# Recognition of lumazine synthase by an antibody Fv

The antibody covers a surface of 6,7-dimethyl-8-ribityllumazine synthase, from Nitrososphaerota, where a helix lies beside β-strands and their adjoining loops. Charged side chains, hydrophobic patches and exposed backbone all lie within its reach.

Target sequence: MKIAIVVAEFNQKITSRMYDVALETAKKLNLDVIHTSNVPGIFDMPLVIDKLLQRSDVDAVVTLGAVIKGQTKHDEVIAHSTARNIAKLSVKHQKPVSLGISGPGMQVRQAYARIRPVSENAVNAVFKVHNEIKEIEK

Starting Fv: VH: QVQLVQSGAEVKKPGASVKVSCKASGYTFTAYYYNWMRQAPGQGLEWMGWIQTQNGKTTYADKFQGRVTFTLDTSISTAYMELSRLRSDDTAVYYCARQSIIRRSLDYWGQGTLVTVSS VL: DVVMTQSPLSLPVTLGQPASISCRSSQSVLNGNGDAFVHWYLQKPGQSPQLLIYLDDERFSGVPDRFSGSGSGTDFTLKISRVEAEDVGVYYCMQSSQPPYTFGQGTKLEIK

This is the structural model for those sequences.
Amino acid sequence: MKIAIVVAEFNQKITSRMYDVALETAKKLNLDVIHTSNVPGIFDMPLVIDKLLQRSDVDAVVTLGAVIKGQTKHDEVIAHSTARNIAKLSVKHQKPVSLGISGPGMQVRQAYARIRPVSENAVNAVFKVHNEIKEIEK
Amino acid sequence: QVQLVQSGAEVKKPGASVKVSCKASGYTFTAYYYNWMRQAPGQGLEWMGWIQTQNGKTTYADKFQGRVTFTLDTSISTAYMELSRLRSDDTAVYYCARQSIIRRSLDYWGQGTLVTVSS
Amino acid sequence: DVVMTQSPLSLPVTLGQPASISCRSSQSVLNGNGDAFVHWYLQKPGQSPQLLIYLDDERFSGVPDRFSGSGSGTDFTLKISRVEAEDVGVYYCMQSSQPPYTFGQGTKLEIK
């Protein structure tokens, strides 16, 4: 299973640690990380995800981001809009895209505490969904 | 365990070429970029350039442009640096390091390869 | 090119005392989000460099908490709260905001 990872540069000290955990988890599951994209913020993810999902050698995309309360005017709107667009892209391309985006509405301390569980779950999710799709298509 | 193991020391004559290998283990090779640095005896660190594993794209410091080539063999998790038209002032320890794509830091370094250029 | 200037270049320190190393960039090393692409390395005698601090103030895995980084604008500082014998070596700052990546000249820390 070959995956791409899309990482938000916004809150880079948090998201770079999320990326480390995602790589650890991918290695444990024997997944190939063939591409990493770094984008300015989570709002910038959908176009990059669409391009990655068009590649025949990409089976799934993992997203990694952190939305901390009060950093932007529209934290909740941006988070909900991105999640909706990600779900639409997953169905459009018939490939898993996981939501490894923590928040919205969290404090900085919560963002650090959520690094490992959010990142691990995002990688596990594309693995499990990919296998479930294969079972459905049998 | 993350490890970068470089090829052994080399002695070259002026005008020759040298190719140094850097074999990675303990992590996903393609999840990082690879940088090359050198350190002349008693001197500081000098960046030579990088290669991106995702696309093979290289960037060389101007000083080395036209003399250095970086390559990868992803099947054996190995990065290579070749420096041509060697001069005595190319005598240095050459290091590879993996670059975090996200942080742009050089997280782990190879043990270094001494290249001596003398007539 | 971005020039990284370290001070001091030689730093004799009494064991157990604090140490401070300065690094100044000739131009901005920030991204559009205000993160500084400045990293600190230690090269112990006879060894290759090892990462201590990344992104100005983040400790790398396994680095003791007596090491800390800070920065403002183009000025960056590495601090050691209590110098130990194993801290001897040459310290380098590096910028990776833009190619060519550049190192400071190095600061040789010694126990006096």

Numbering is sequential along each chain and follows no antibody scheme. All structures here are computed models, so every effect on binding is a prediction rather than a measurement.

In the starting design, VH CDR-H3 meets target S16, Y19 and D20 on the helix, while CDR-H1 and CDR-H2 cover target L23 and the stretch from V33 to T36. VL contacts target F10, Q12, K13 and R17. Each variant is made from, and compared with, the current lead, initially this design.

## VH I102N + VL D57E + VL E58Y

The variant VH I102N + VL D57E + VL E58Y is predicted to be strongly deleterious. VH N102 gains a hydrogen bond to target N38 but gives up the isoleucine's packing against target V7 and Q12. VL E57 preserves the salt bridge to target K13, whereas VL Y58 cannot replace the one to target R17. Lost hydrophobic contact and lost charge pairing may both contribute.

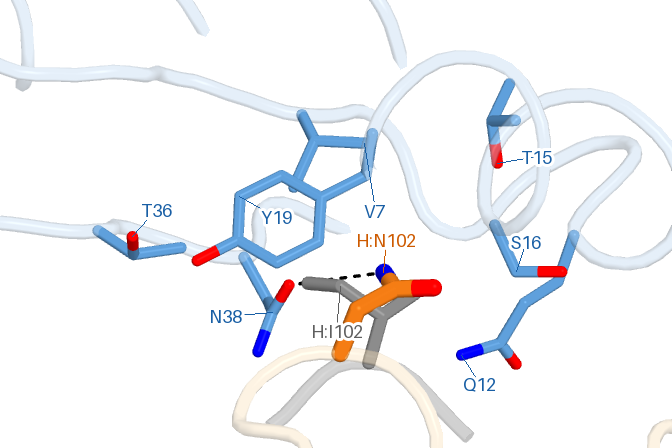
VH I102N beside target V7, Q12, Y19 and N38, with the old side chain in gray, the new one in orange and target residues in blue. Dashes in these pictures mark polar contacts in a single prediction; a bond that most other predictions lack is treated as absent in the text.

## VH A31P

VH A31P is predicted to destabilize the complex. Proline still rests against target L23, but the backbone hydrogen bond to target Y19 disappears, as does the bond from neighboring VH T30 to the target V33 backbone. CDR-H3 also loses contacts, suggesting that the rigid ring disturbs how the loops sit.

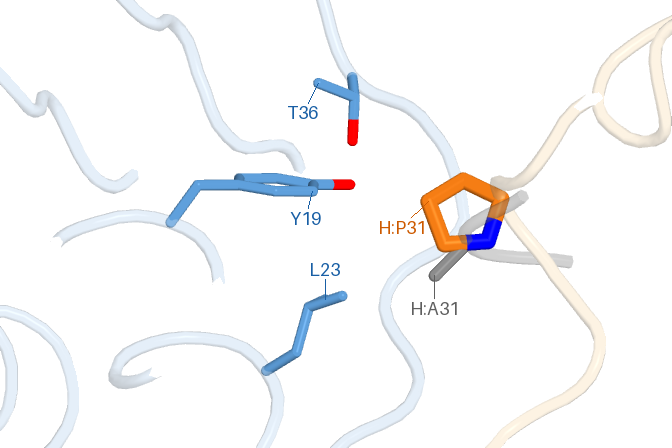
VH A31P with target Y19, L23 and T36.

## VH R103E

A large destabilization is predicted for VH R103E. The original arginine hydrogen-bonds to target S16 and forms a salt bridge with target D20. The variant cannot be placed reliably, so its contacts are unknown, but repulsion between glutamate and that aspartate is a plausible cause.

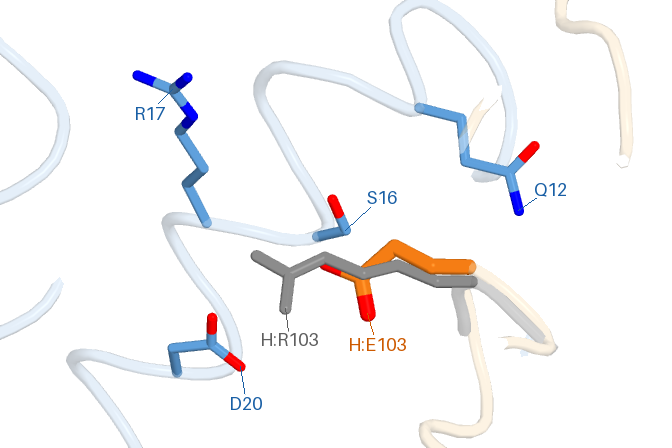
VH R103E, laid onto the earlier design's pose, near target S16, R17 and D20.

## VH Y32T + VH Q54N + VL N33K

Together, VH Y32T + VH Q54N + VL N33K are predicted to be highly deleterious. In the current lead, VH Y32 contacts target L23, VH Q54 meets target H35 and T36, and VL N33 lies against target F10. The variant has no dependable modeled orientation, and no single mutation can be blamed.

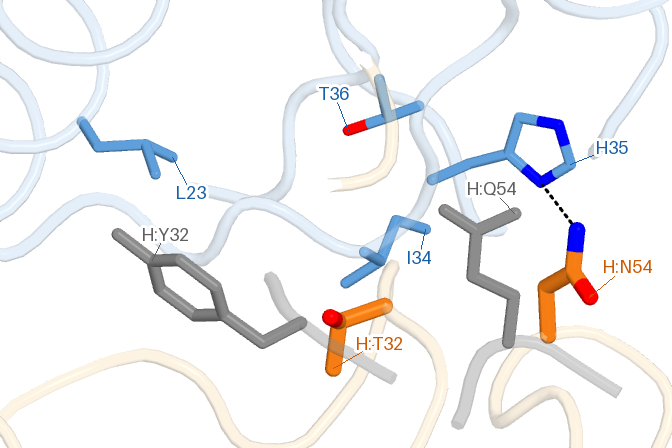
VH Q54N and VH Y32T with target L23, H35 and T36.

## VH Q54N

Alone, VH Q54N is predicted to be beneficial, and this variant becomes the current lead. The shorter amide keeps the hydrogen bond to the target T36 backbone and the contact with target H35. Packing against T36 is lost, as is the VH I102 backbone bond to target Q12, so the contacts do not explain the gain. The preceding variant's penalty probably involves its other mutations.

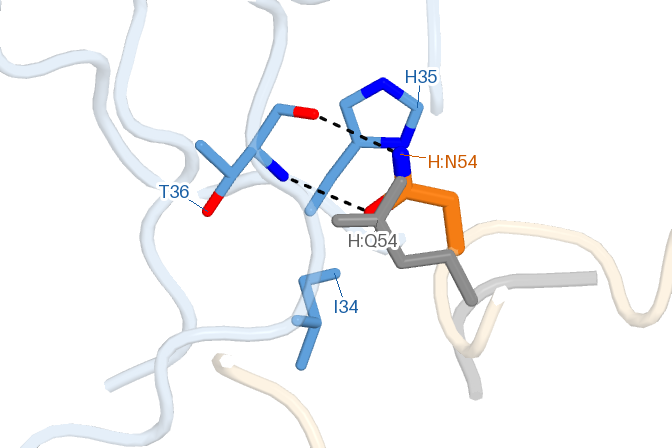
VH Q54N beside target I34, H35 and T36.

## VL G32F

VL G32F is predicted to be neutral and is not retained. Phenylalanine reaches target P40, where glycine has no persistent contact. Added contact area evidently does not guarantee a better prediction.

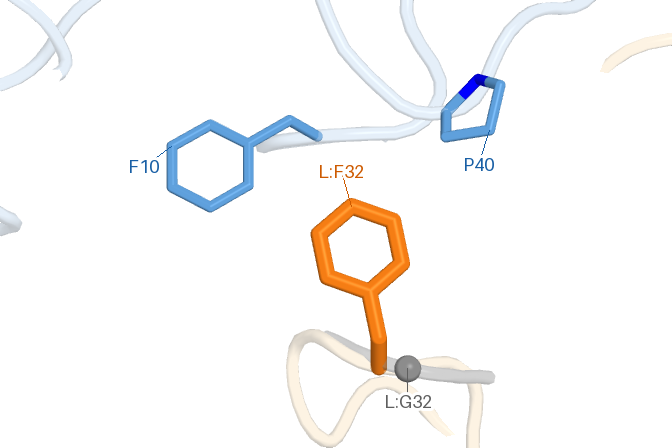
VL G32F with target F10 and P40.

## VL F37H

The prediction for VL F37H is also neutral, leaving the current lead unchanged. Packing against target Q12 gives way to a hydrogen bond with the same residue. Glutamine offers both methylene groups and a polar amide, and the exchange appears roughly even.

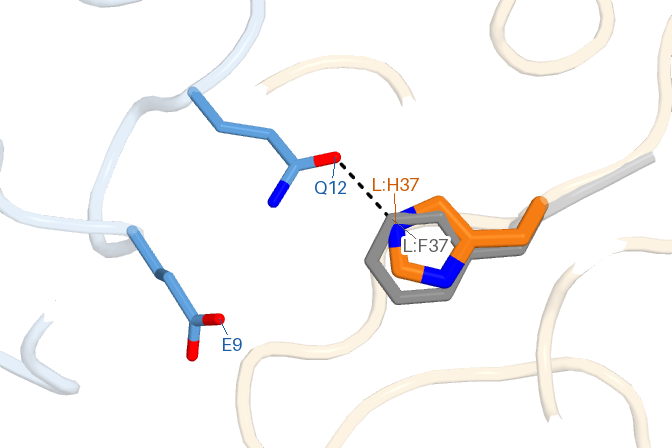
VL F37H near target E9 and Q12.

## VH S100H

VH S100H is predicted to stabilize the complex and is carried forward with VH Q54N. Serine makes no lasting contact, whereas histidine lies against target S16 and Y19 and hydrogen-bonds to target D20. Imidazole probably suits this part of the helix because it combines a flat packing surface with a hydrogen-bond donor.

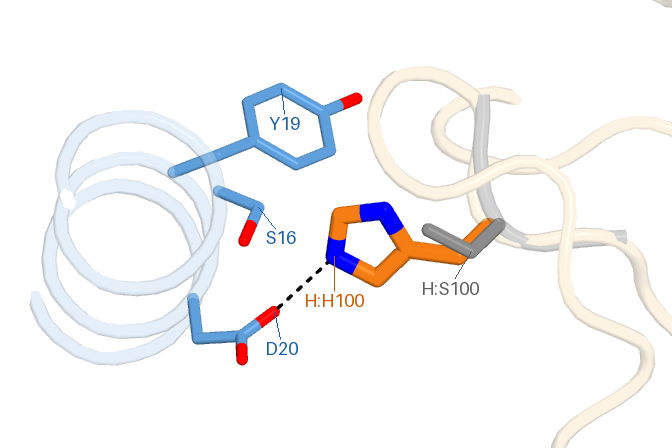
VH S100H with target S16, Y19 and D20.

## VH N54L

VH N54L is predicted to be deleterious, so asparagine stays. Leucine finds target I34 but relinquishes target H35 and the bond to the target T36 backbone. Polar contacts also shift elsewhere. Glutamine and asparagine both make that backbone bond, which suggests that this strand favors a polar partner.

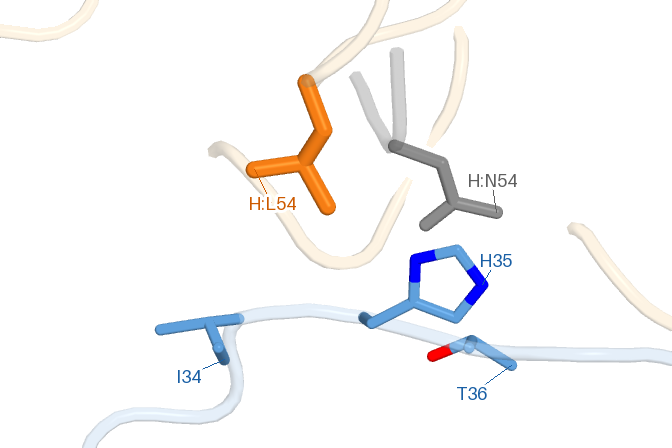
VH N54L beside target I34, H35 and T36.

## VH I102F + VL F37M + VL Q98R

Combining VH I102F + VL F37M + VL Q98R is predicted to destabilize the complex greatly. VH F102 keeps target V7 and reaches N38 but leaves S16 and Y19. VL M37 only grazes target Q12, and VL position 98 makes no consistent contact before or after. VH T30 and N54 lose their bonds to the target backbone, perhaps because the bulky ring displaces VH, although its effect is not isolated.

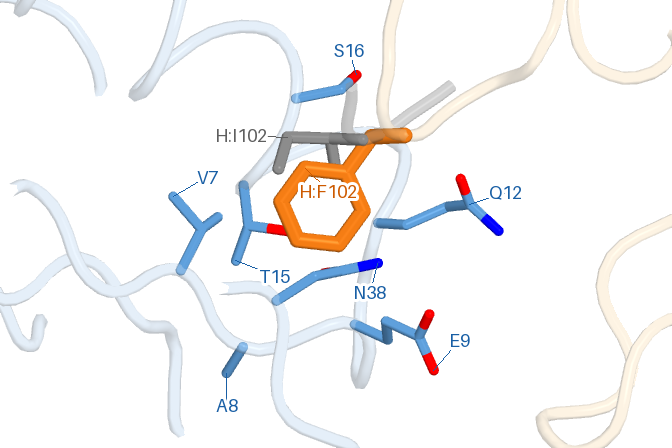
VH I102F among target V7, Q12, S16 and N38.

## VH Y32L + VH Y33R + VL Y54T

The variant VH Y32L + VH Y33R + VL Y54T is predicted to be strongly deleterious. VH Y32 no longer covers target L23, and the faint contacts of VH Y33 with target T36 and of VL Y54 with target S16 and R17 vanish. None of the replacements engages the target steadily. VH A31 and N54 lose contacts too, so one or more of these tyrosines may help position the loops.

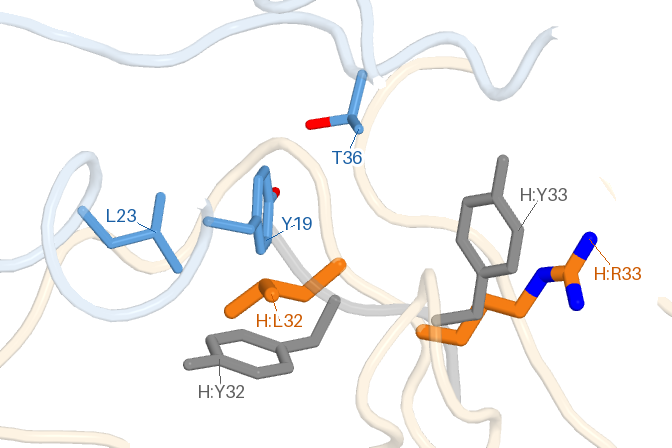
VH Y32L and VH Y33R with target Y19, L23 and T36.

## VH Y32H

VH Y32H is predicted to destabilize the complex. Tyrosine sits against target L23, which histidine merely brushes. The smaller, more polar ring probably covers this hydrophobic side chain less well, in keeping with the outcomes of the combinations containing threonine or leucine here.

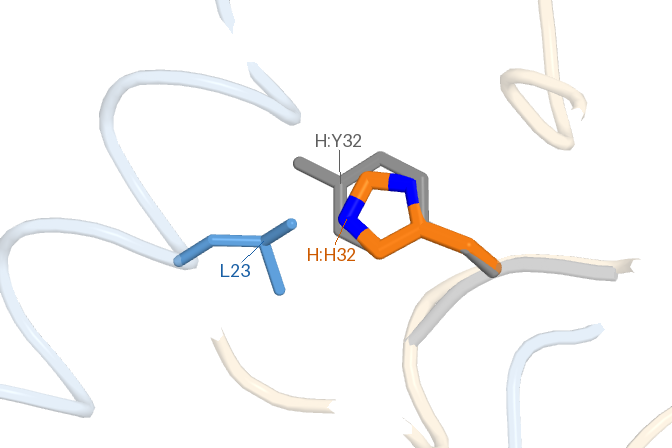
VH Y32H beside target L23.

## VH H100D

For VH H100D, the predicted effect is severely deleterious. Histidine's packing and hydrogen bond are lost, and a carboxylate now lies close to target D20. VH R103 also comes near the like-charged target R17. As with VH R103E, the likely lesson is that an acid is poorly tolerated opposite target D20.

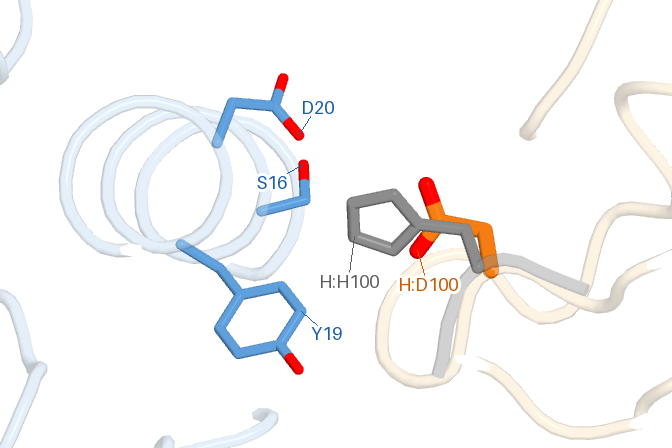
VH H100D with target S16, Y19 and D20.

## VH T28I + VL N33Q + VL F37Y

The combination VH T28I + VL N33Q + VL F37Y is predicted to be beneficial, and all three mutations enter the current lead. Where threonine hardly reaches target V33, VH I28 nestles against target A26, K27 and V33, a sensible setting for a branched hydrocarbon. VL Q33 keeps contact with target F10 but drops a bond to the target N11 backbone.

VL Y37 preserves packing against target Q12 and adds hydrogen bonds to target E9 and Q12, uniting the kinds of contact that phenylalanine and histidine make separately. Nearby, VL N31 switches from target Q12 to E9, and VH R104 loses its salt bridge to E9. The gain cannot be assigned to any one mutation.

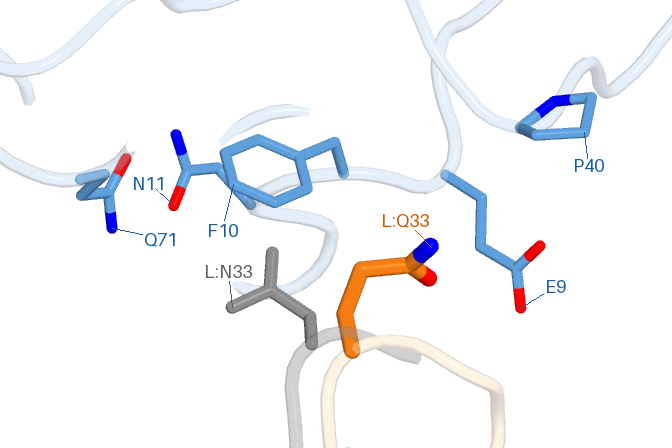
VL N33Q near target E9, F10 and N11.

## VH G26W

VH G26W is predicted to be neutral and is not adopted. Tryptophan, like glycine, only skims target K27, so its bulk apparently adds little at this edge of the interface.

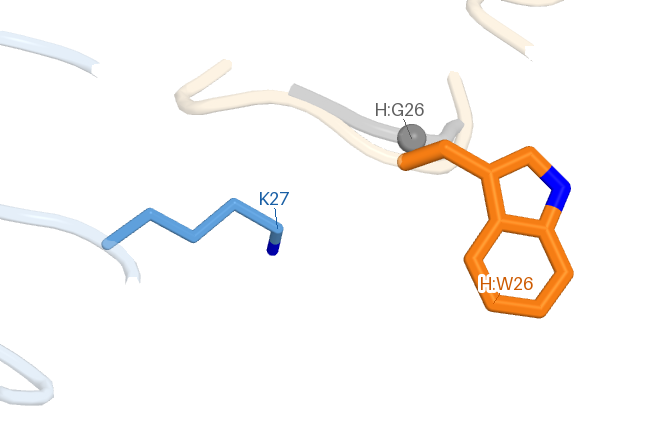
VH G26W with target K27.

## VH Y27F

A neutral effect is predicted for VH Y27F, and tyrosine remains. Either ring has only marginal contact with target K27, suggesting that the hydroxyl matters little. The salt bridge from VL E58 to target R17 is lost without an evident net penalty.

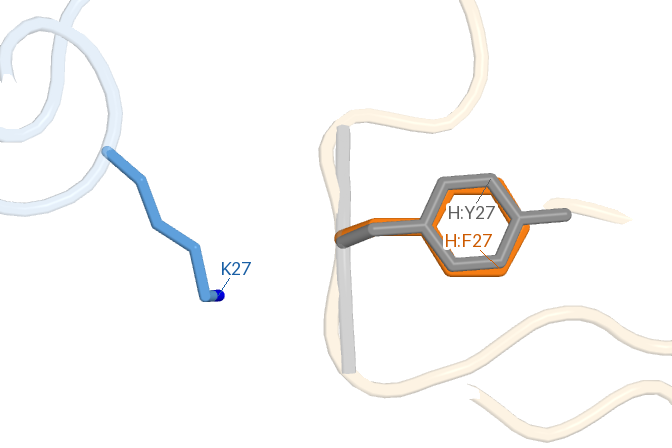
VH Y27F with target K27.

## VH T28I + VH Q54N + VH S100H + VL N33Q + VL F37Y

The best design overall carries these five mutations. Together they are predicted to stabilize the complex greatly relative to the start, and the interface is modeled with confidence.

Final Fv: VH: QVQLVQSGAEVKKPGASVKVSCKASGYIFTAYYYNWMRQAPGQGLEWMGWIQTNNGKTTYADKFQGRVTFTLDTSISTAYMELSRLRSDDTAVYYCARQHIIRRSLDYWGQGTLVTVSS VL: DVVMTQSPLSLPVTLGQPASISCRSSQSVLNGQGDAYVHWYLQKPGQSPQLLIYLDDERFSGVPDRFSGSGSGTDFTLKISRVEAEDVGVYYCMQSSQPPYTFGQGTKLEIK

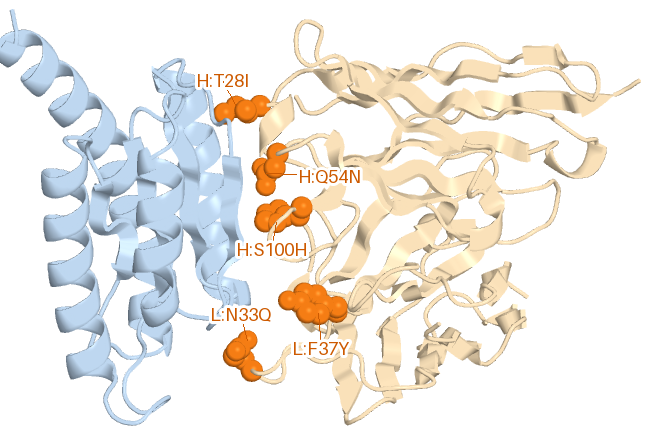
The whole final complex, with the target in pale blue, the binder in pale orange and the side chains that differ from the start as orange spheres.

## What the target asks of a binder

At the helix, the predictions favor hydrogen-bond donors and positive charge opposite target D20, supplied by VH H100 and R103. They favor a large aromatic ring at VH 32 against target L23, and a short amide at VH 54 for the target T36 backbone. Isoleucine at VH 102 spans target V7 and Y19, though its alternatives appear only in combinations.

Around this core, the favored design has a branched hydrophobe at VH 28, glutamine at VL 33 and tyrosine at VL 37, supported as a set. Acidic VL D57 and E58 pair with target K13 and R17.

The predictions disfavor acids at VH 100 or 103, proline at VH 31, histidine at VH 32 and leucine at VH 54. Extra aromatic bulk at peripheral VH 26 or VL 32 brings no expected advantage.